Substitutions in a minibinder against a Pseudomonas cupin domain protein

The starting design is a 75-residue minibinder that lays two helices across strands and loops of its target, a cupin domain-containing protein from Pseudomonas.

Target sequence: MHTVPINRLSHSFATSYFDAQTAHEGQGTVLTSRVVTGPEWGCNFMDLVALLPKASIGLHEHGVNDSEIYIIISGEGEMVLAGKVFKVDQGFVLINPPRGRHALRNIGPALLKLVVLDILDR

Starting binder: QKKKKMTKKQQKEIEKKKKKINKLANKLIRNDEEISESEEGEDGDEVEKNKKSEKKLIEKIAEVEEEIEKILEQQ

This is the structural model for those sequences.
């Protein structure tokens, strides 16, 4: 078994390069760095995500075969999940099952940072 | 119905602004991580500098976003 380079195994907000999305399904600027592309580590993808103040990931519905998990790292957000609207912050884990609808908005003055993990449900 | 397409000049202008946002946004991420490090390292002058930079970067990005929106509204 050969060793995998550390830069394939270790990622951070400090070292990753982010792509900015503007005026998309949501509002404002959302930064995304895809650190895992499936199925390399058993998932569809994993992103590091940061929302600027007042930015949002718009309300949308997932396909029939995947779940999306948000892990809030820092900042303050407003989550729409399973028809409910509630505040989220550091430490929240949010699970959107297949066909679920969800949205996330940054309601704080700092970046809202999270990890997004997409998993196939089979 | 949306029939009007952007001129080549408008397309080039928007692309330049998107590149600028991308550059500013990556600077913002780095700056935010530096604030956390400076607070841990007890460097108060560096923290103040980085918080001022954070505010400027956020404001600049918002300005560029508005510029893009204005171009799109002209269609």
């Amino acid at each position: 078994m050969h060793t995998v380079p550390i830069n394939r195994l270790s990622h951070s907000f400090a070292t990753s390069y982010f792509d900015a999305q503007t005026a998309h399904e949501g509002q404002g600027t959302v930064l995304t760095s895809r650190v895992v592309t499936g199925p390399e580590w058993g998932c569809n993808f994993m992103d590091l995500v940061a929302l600027l103040p007042k930015a949002s990931i718009g309300l949308h519905e997932h396909g029939v075969n995947d779940s999306e998990i948000y892990i809030i790292i820092s900042g303050e957000g407003e989550m729409v999940l399973a028809g409910k609207v509630f505040k989220v912050d550091q430490g929240f884990v949010l699970i959107n099952p297949p066909r679920g609808r969800h949205a996330l908005r940054n309601i704080g003055p700092a970046l809202l940072k999270l990890v997004v993990l997409d998993i196939l449900d089979r | 119905q949306k029939k009007k397409k952007m001129t080549k000049k408008q397309q080039k202008e928007i692309e330049k602004k998107k590149k600028k946002i991308n550059k500013l946004a990556n600077k913002l991420i780095r700056n935010d991580e530096e604030i956390s490090e400076s607070e841990e390292g007890e460097d108060g002058d560096e923290v103040e500098k980085n918080k001022k930079s954070e505010k400027k970067l956020i404001e600049k990005i918002a300005e560029v976003e508005e510029e893009i929106e204005k171009i799109l509204e002209q269609q």

Helix 1 follows the target from Phe13 to Thr22 and also meets its Leu31, Leu52, Leu111 and Lys113. Helix 2 reaches the target's Thr29, Leu52 and Pro53. All structures and effects on binding described here are computed predictions, not laboratory measurements. Substitutions are always in the binder, and each variant is built on the best design so far, the incumbent.

1. Ala25 to Tyr comes with Asn26 to Ile. Ala25 rests against target Leu31, while Asn26 lies along target Tyr17 and Phe18 and hydrogen-bonds to the Phe18 backbone. This variant is predicted to engage the target far less tightly than the incumbent, and has no reliable pose. Crowding by the ring or loss of the hydrogen bond could be responsible.

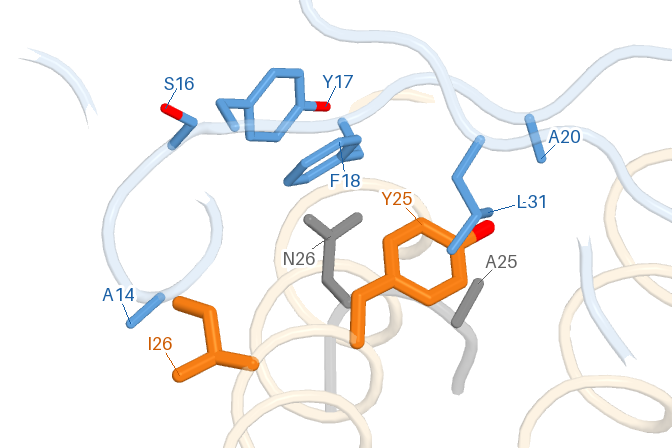
Ala25 to Tyr and Asn26 to Ile near target Tyr17, Phe18 and Leu31, with old side chains gray, new ones orange and target residues blue. The close-ups each come from a single predicted structure, whose polar contacts are dashed; the discussion ignores those that don't recur across predictions.

2. Lys18 to Arg, Ile29 to Leu, Ile61 to Leu and Glu65 to Leu come together. On the target, Lys18 grazes Thr22, Ile29 contacts Phe13, Phe18 and Leu31, Ile61 meets Leu52, and Glu65 hydrogen-bonds to Thr29. The prediction is that binding falls sharply. The binder cannot be placed with confidence, and the cost cannot be divided among the substitutions.

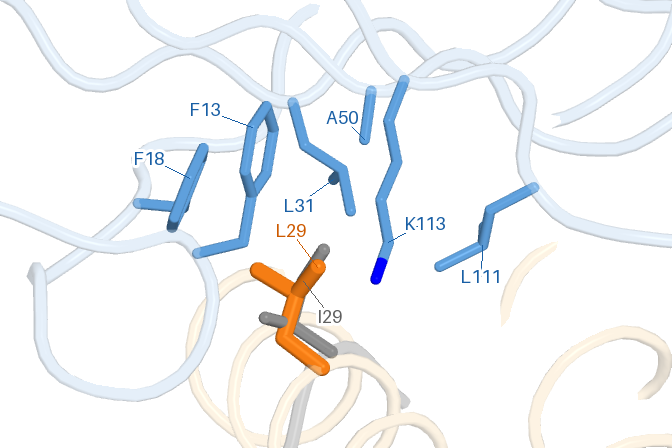
Ile29 to Leu, with target Phe13, Phe18 and Leu31.

3. Glu65 to Leu is now made alone, replacing the carboxylate that hydrogen-bonds to target Thr29 and its backbone. The binder is expected to bind less tightly, and its placement is uncertain. A leucine side chain cannot accept hydrogen bonds, which probably explains the loss. The drop is smaller than in variant 2, suggesting that the other substitutions there added to it.

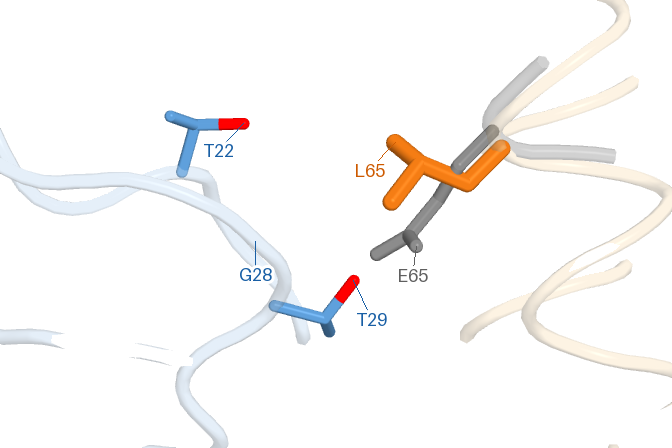
Glu65 to Leu, with target Thr22, Gly28 and Thr29.

4. Ala25 to Leu enlarges the side chain facing target Leu31. Introducing it is predicted to lower binding greatly, and no trustworthy pose emerges. Leucine suits a hydrophobic neighbor chemically, so the likely trouble is size: the helix seems to pass too close to the target to fit it.

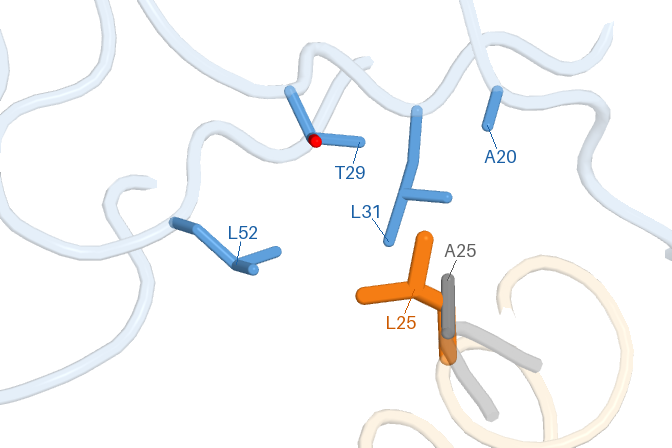
Ala25 to Leu, with target Ala20, Thr29, Leu31 and Leu52.

5. Asp32 to Ile replaces a residue that touches target Leu111 and forms a salt bridge with target Lys113. In the model, this binder engages the target less tightly than the incumbent, with no dependable pose. Isoleucine might suit Leu111, but that apparently does not make up for taking away the lysine's charged partner.

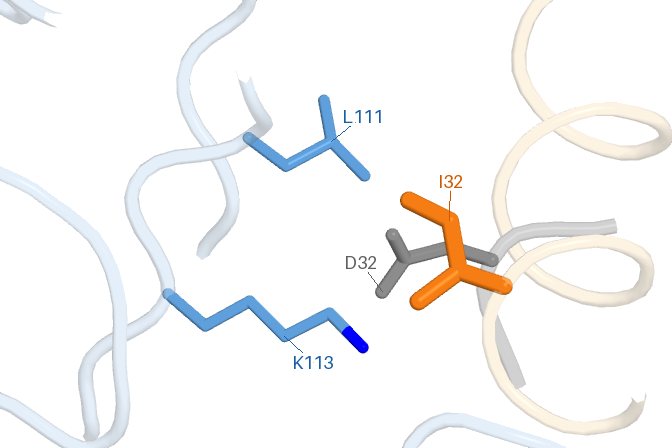
Asp32 to Ile, with target Leu111 and Lys113.

6. Ala25 to Gly removes the methyl group resting on target Leu31. The predicted call is that binding goes up, and this variant becomes the incumbent. Gly25 only brushes Leu31. Glycine usually costs helix stability, but here it may let the helix settle against the target, consistent with the result for leucine.

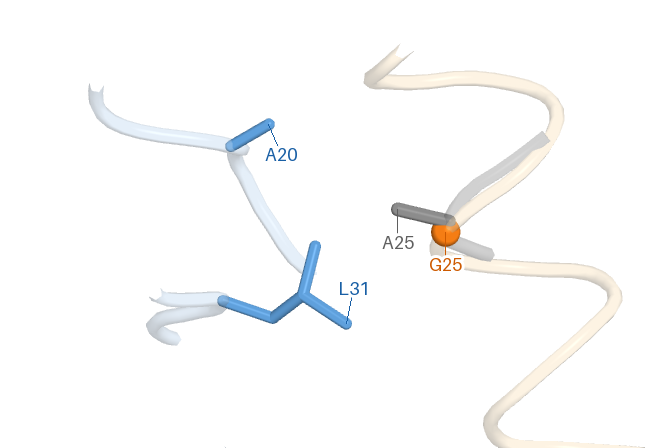
Ala25 to Gly, with target Ala20 and Leu31.

7. Asn26 to Glu is paired with Ile61 to Thr. Asn26 contacts target Tyr17 and Phe18, including the backbone hydrogen bond, and Ile61 leans on target Leu52. Binding is expected to be weaker. Thr61 still reaches Leu52, but Glu26 hardly meets the aromatic pair, the hydrogen bond disappears, and binder Leu28 loses target Leu111. Unlike an amide, a carboxylate cannot donate a hydrogen bond, which may matter, though Thr61 could share the blame.

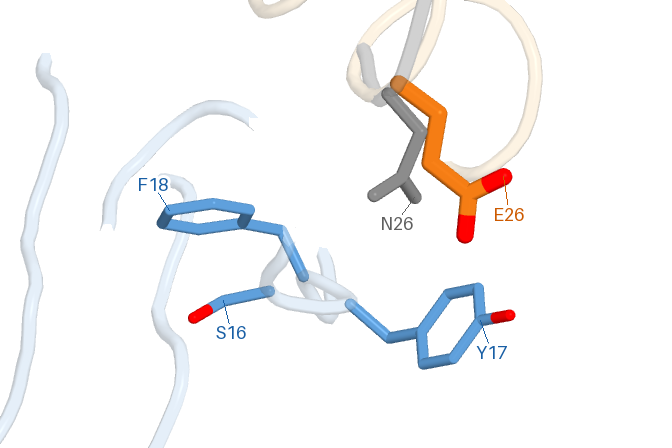
Asn26 to Glu, with target Ser16, Tyr17 and Phe18.

8. This variant combines Lys18 to Val, Leu28 to Met, Ile29 to Arg and Glu54 to Asp. On the target, Leu28 contacts Leu52 and Leu111, and Ile29 contacts Phe13, Phe18 and Leu31. Lys18 skims Thr22 and His24, as Glu54 does Ala110 and Leu111. Introducing the set lowers predicted binding steeply and leaves the pose unresolved. Arg29 is my main suspect, since it would put a charge into a hydrophobic patch, but it is not tested alone.

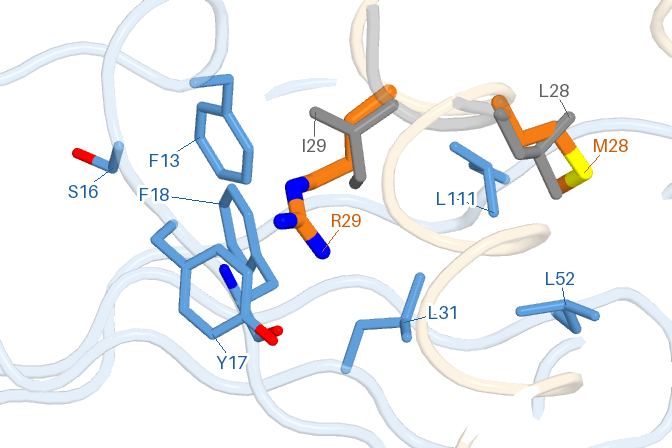
Ile29 to Arg and Leu28 to Met laid onto the incumbent's pose, with target Phe13, Phe18, Leu31, Leu52 and Leu111.

9. Lys3 to Arg changes a residue in the binder's N-terminal loop that has no lasting contact with the target. The variant is predicted to engage about as tightly as the incumbent and is not kept. Arg3 also stays clear, as one might expect of a like-for-like charge outside the interface. Binder Ile21 picks up target Ala20, to no evident benefit.

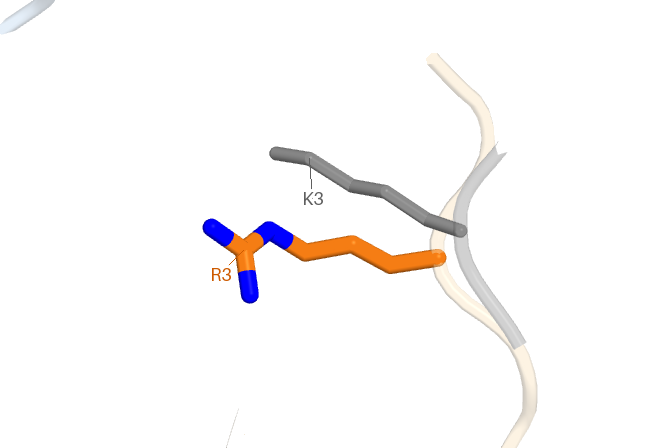
Lys3 to Arg, with the old binder laid onto the new pose and no target residue near enough to draw.

10. Leu28 to Gln accompanies Glu33 to Gly. Leu28 sits against target Leu52 and Leu111, while Glu33 touches target Phe13 and Ala14 and pairs with Lys113. The computed verdict is that binding goes down. Gln28 retains only Leu111, Gly33 makes no lasting contact, and binder Ile29 gains target Ala50. A polar amide among leucines could be costly, as could the missing salt bridge, and this pair does not separate them.

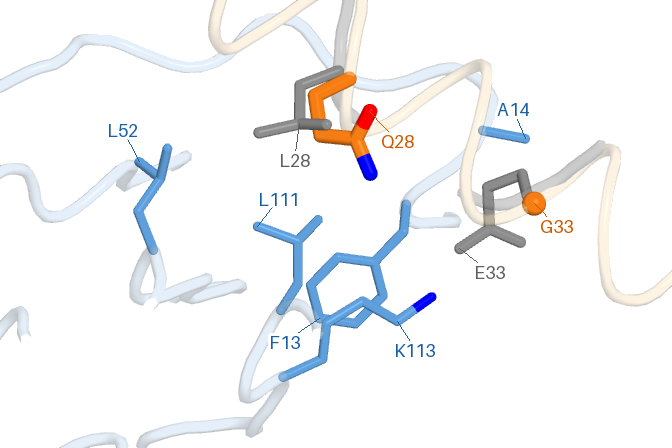
Leu28 to Gln and Glu33 to Gly, with target Phe13, Ala14, Leu52, Leu111 and Lys113.

11. Leu28 to Val and Ile29 to Val shorten the side chains that respectively cover target Leu52 and Leu111, and target Phe13, Phe18 and Leu31. The binder is expected to bind about as tightly, so the incumbent stays. Val28 keeps Leu111 and Val29 keeps both phenylalanines, while their Leu52 and Leu31 contacts lapse. These positions seem to tolerate smaller hydrophobic residues, so losing Leu52 is unlikely by itself to explain variant 10.

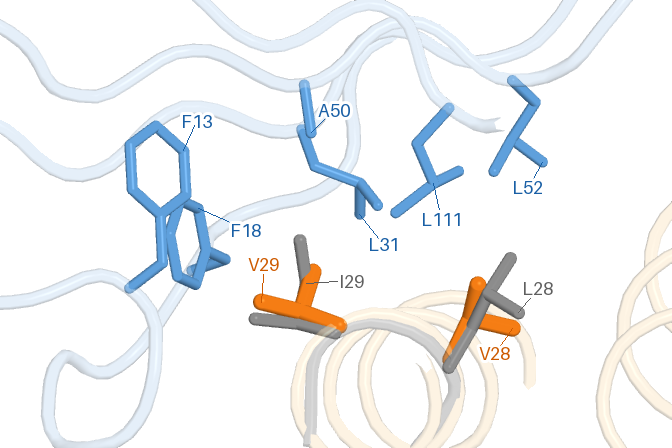
Ile29 to Val and Leu28 to Val, with target Phe13, Phe18, Leu31, Leu52 and Leu111.

12. Asn26 to Val is joined by Glu33 to Asp. Asn26 holds target Tyr17 and Phe18, and Glu33 reaches target Phe13, Ala14 and Lys113. Introducing the pair is predicted to weaken binding greatly. Val26 makes only glancing contact with Phe18 and loses the backbone hydrogen bond. Asp33 keeps the salt bridge but gives up Phe13 and Ala14, and binder Ile29 gains target Ala50. I suspect the missing amide at 26, though both sites lose contacts.

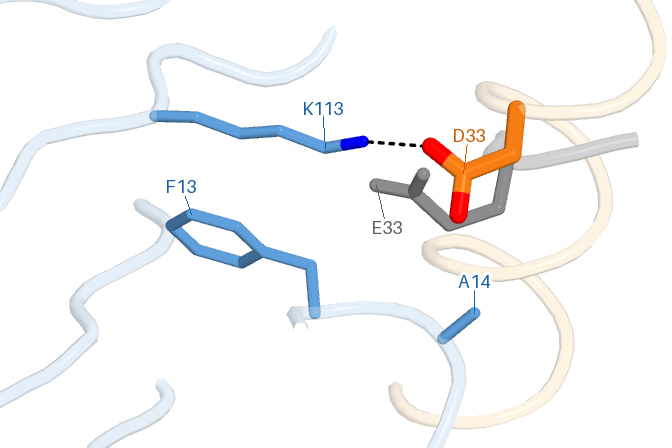
Glu33 to Asp, with target Phe13, Ala14 and Lys113.

13. Ile21 to Thr and Asn26 to Phe replace, respectively, a contact with target Thr29 in the incumbent and the amide beside target Tyr17 and Phe18. The modelled binder engages far less tightly than the incumbent and finds no convincing pose. Although phenylalanine might look a natural partner for aromatic residues, it is bulky and cannot make the side-chain hydrogen bond. Thr21 may also contribute.

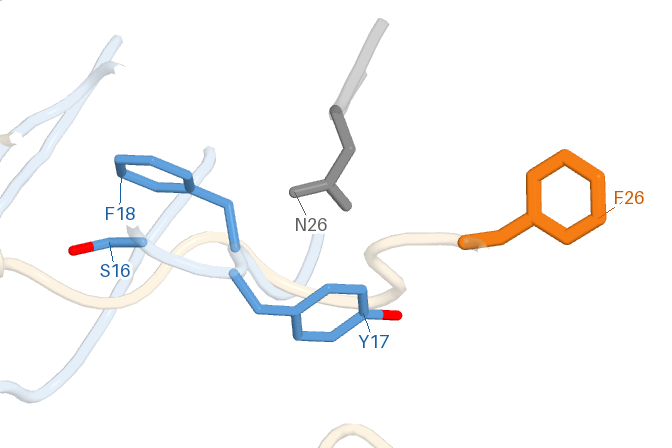
Asn26 to Phe laid onto the incumbent's pose, with target Ser16, Tyr17 and Phe18.

14. Gly25 to Met comes with Ile58 to Met. Gly25 lies just within reach of target Leu31, and Ile58 rests on target Pro53. The forecast is that binding is sharply down, with no reliable placement. The effect of Met58 is unknown, but crowding at 25 would fit the results with tyrosine and leucine.

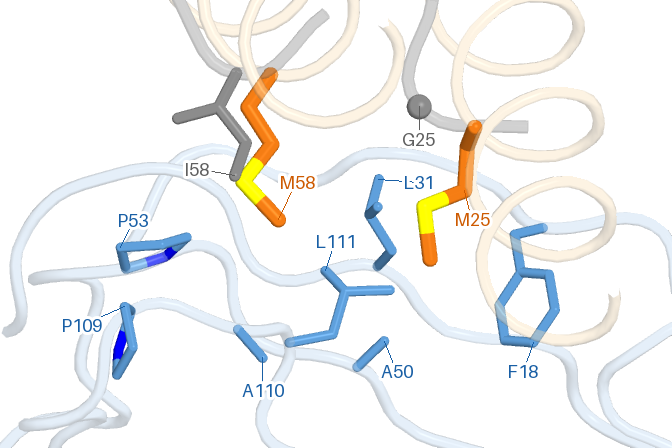
Ile58 to Met and Gly25 to Met, with target Phe18, Leu31, Pro53 and Leu111.

15. Glu33 to Gly returns, this time with Glu54 to Phe. Glu33 contacts target Phe13, Ala14 and Lys113, whereas Glu54 only skirts target Ala110 and Leu111. The binder is expected to bind more tightly and becomes the incumbent, carrying both substitutions. Phe54 settles against Ala110 and Leu111, and Gly33 has no stable contact. Binder Ile58 gains target Leu52, while binder Ile29 loses target Phe13. A ring on this nonpolar surface is a plausible source of the gain, though not isolated. The Glu33 salt bridge is dispensable here, which points toward Gln28 as the liability in variant 10.

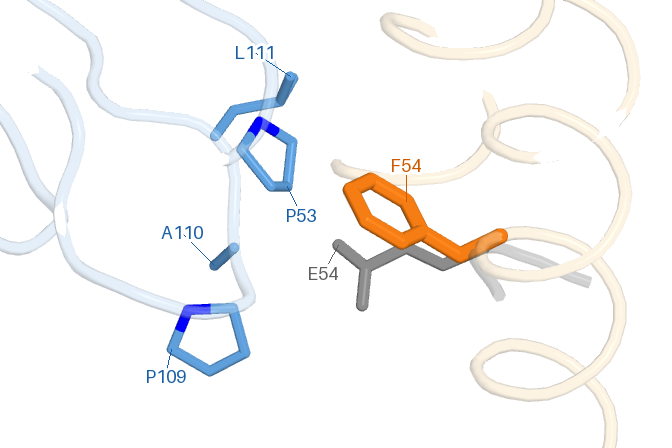
Glu54 to Phe, with target Pro53, Pro109, Ala110 and Leu111.

16. Lys5 to Pro, Gln11 to Lys, Asn22 to Leu and Ile29 to Met are made together. Lys5 and Gln11 have no steady partners. In the incumbent, Asn22 touches target Asp19 and hydrogen-bonds to the Ala20 backbone, and Ile29 contacts target Phe18 and Leu31. Introducing these raises predicted binding, and all are kept. Pro5 and Lys11 remain off the interface. Leu22 gives up the hydrogen bond but lies against Tyr17 and Asp19, and Met29 spans Phe13, Phe18, Leu31, Ala50 and Leu111. Binder Leu28 loses target Leu111, and Phe54 loses Ala110. Flexible methionine may fill the hydrophobic patch better, but the credit belongs to the set.

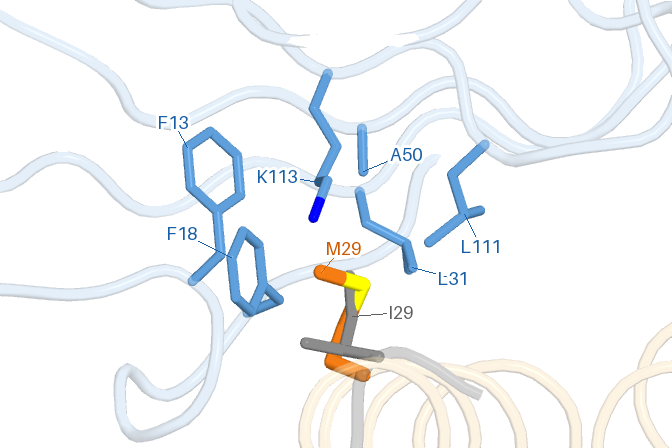
Ile29 to Met, with target Phe13, Phe18, Leu31, Ala50 and Leu111.

Variant 16 is the best design overall, with a confidently modelled interface and far stronger predicted binding than the start. It carries Pro5, Lys11, Leu22, Gly25, Met29, Gly33 and Phe54.

Final binder: QKKKPMTKKQKKEIEKKKKKILKLGNKLMRNDGEISESEEGEDGDEVEKNKKSFKKLIEKIAEVEEEIEKILEQQ

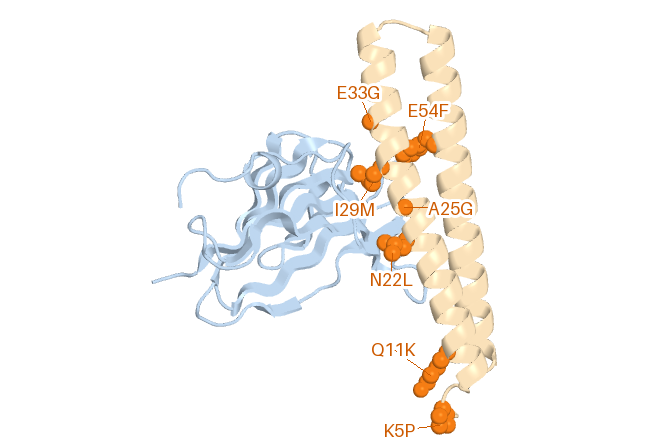
The final complex, with the target pale blue, the binder pale orange and side chains that differ from the start as orange spheres.

For this target, the predictions favor a hydrophobic center flanked by specific polar contacts. Binder position 29 suits a nonpolar side chain, methionine in the best design, against target Phe13, Phe18 and Leu31. Hydrophobic residues at binder 28, 54, 58 and 61 cover target Leu52, Pro53 and Leu111, and leucine at 22 fits beside target Tyr17. Position 25 should be tiny, preferably glycine.

The polar residues to keep are Asp32, paired with target Lys113, and Glu65, bonded to target Thr29. Asn26 also looks worth keeping for its bond to the target Phe18 backbone: every variant replacing it fares worse, though none changes it alone. Arg30 hydrogen-bonds to the target backbone around Ala14 and Ser16 but is untested, and Glu33 can be spared. The predictions argue against bulk at 25, against hydrophobic replacements at 32 and 65, and, more tentatively, against polar or charged side chains at 28 and 29.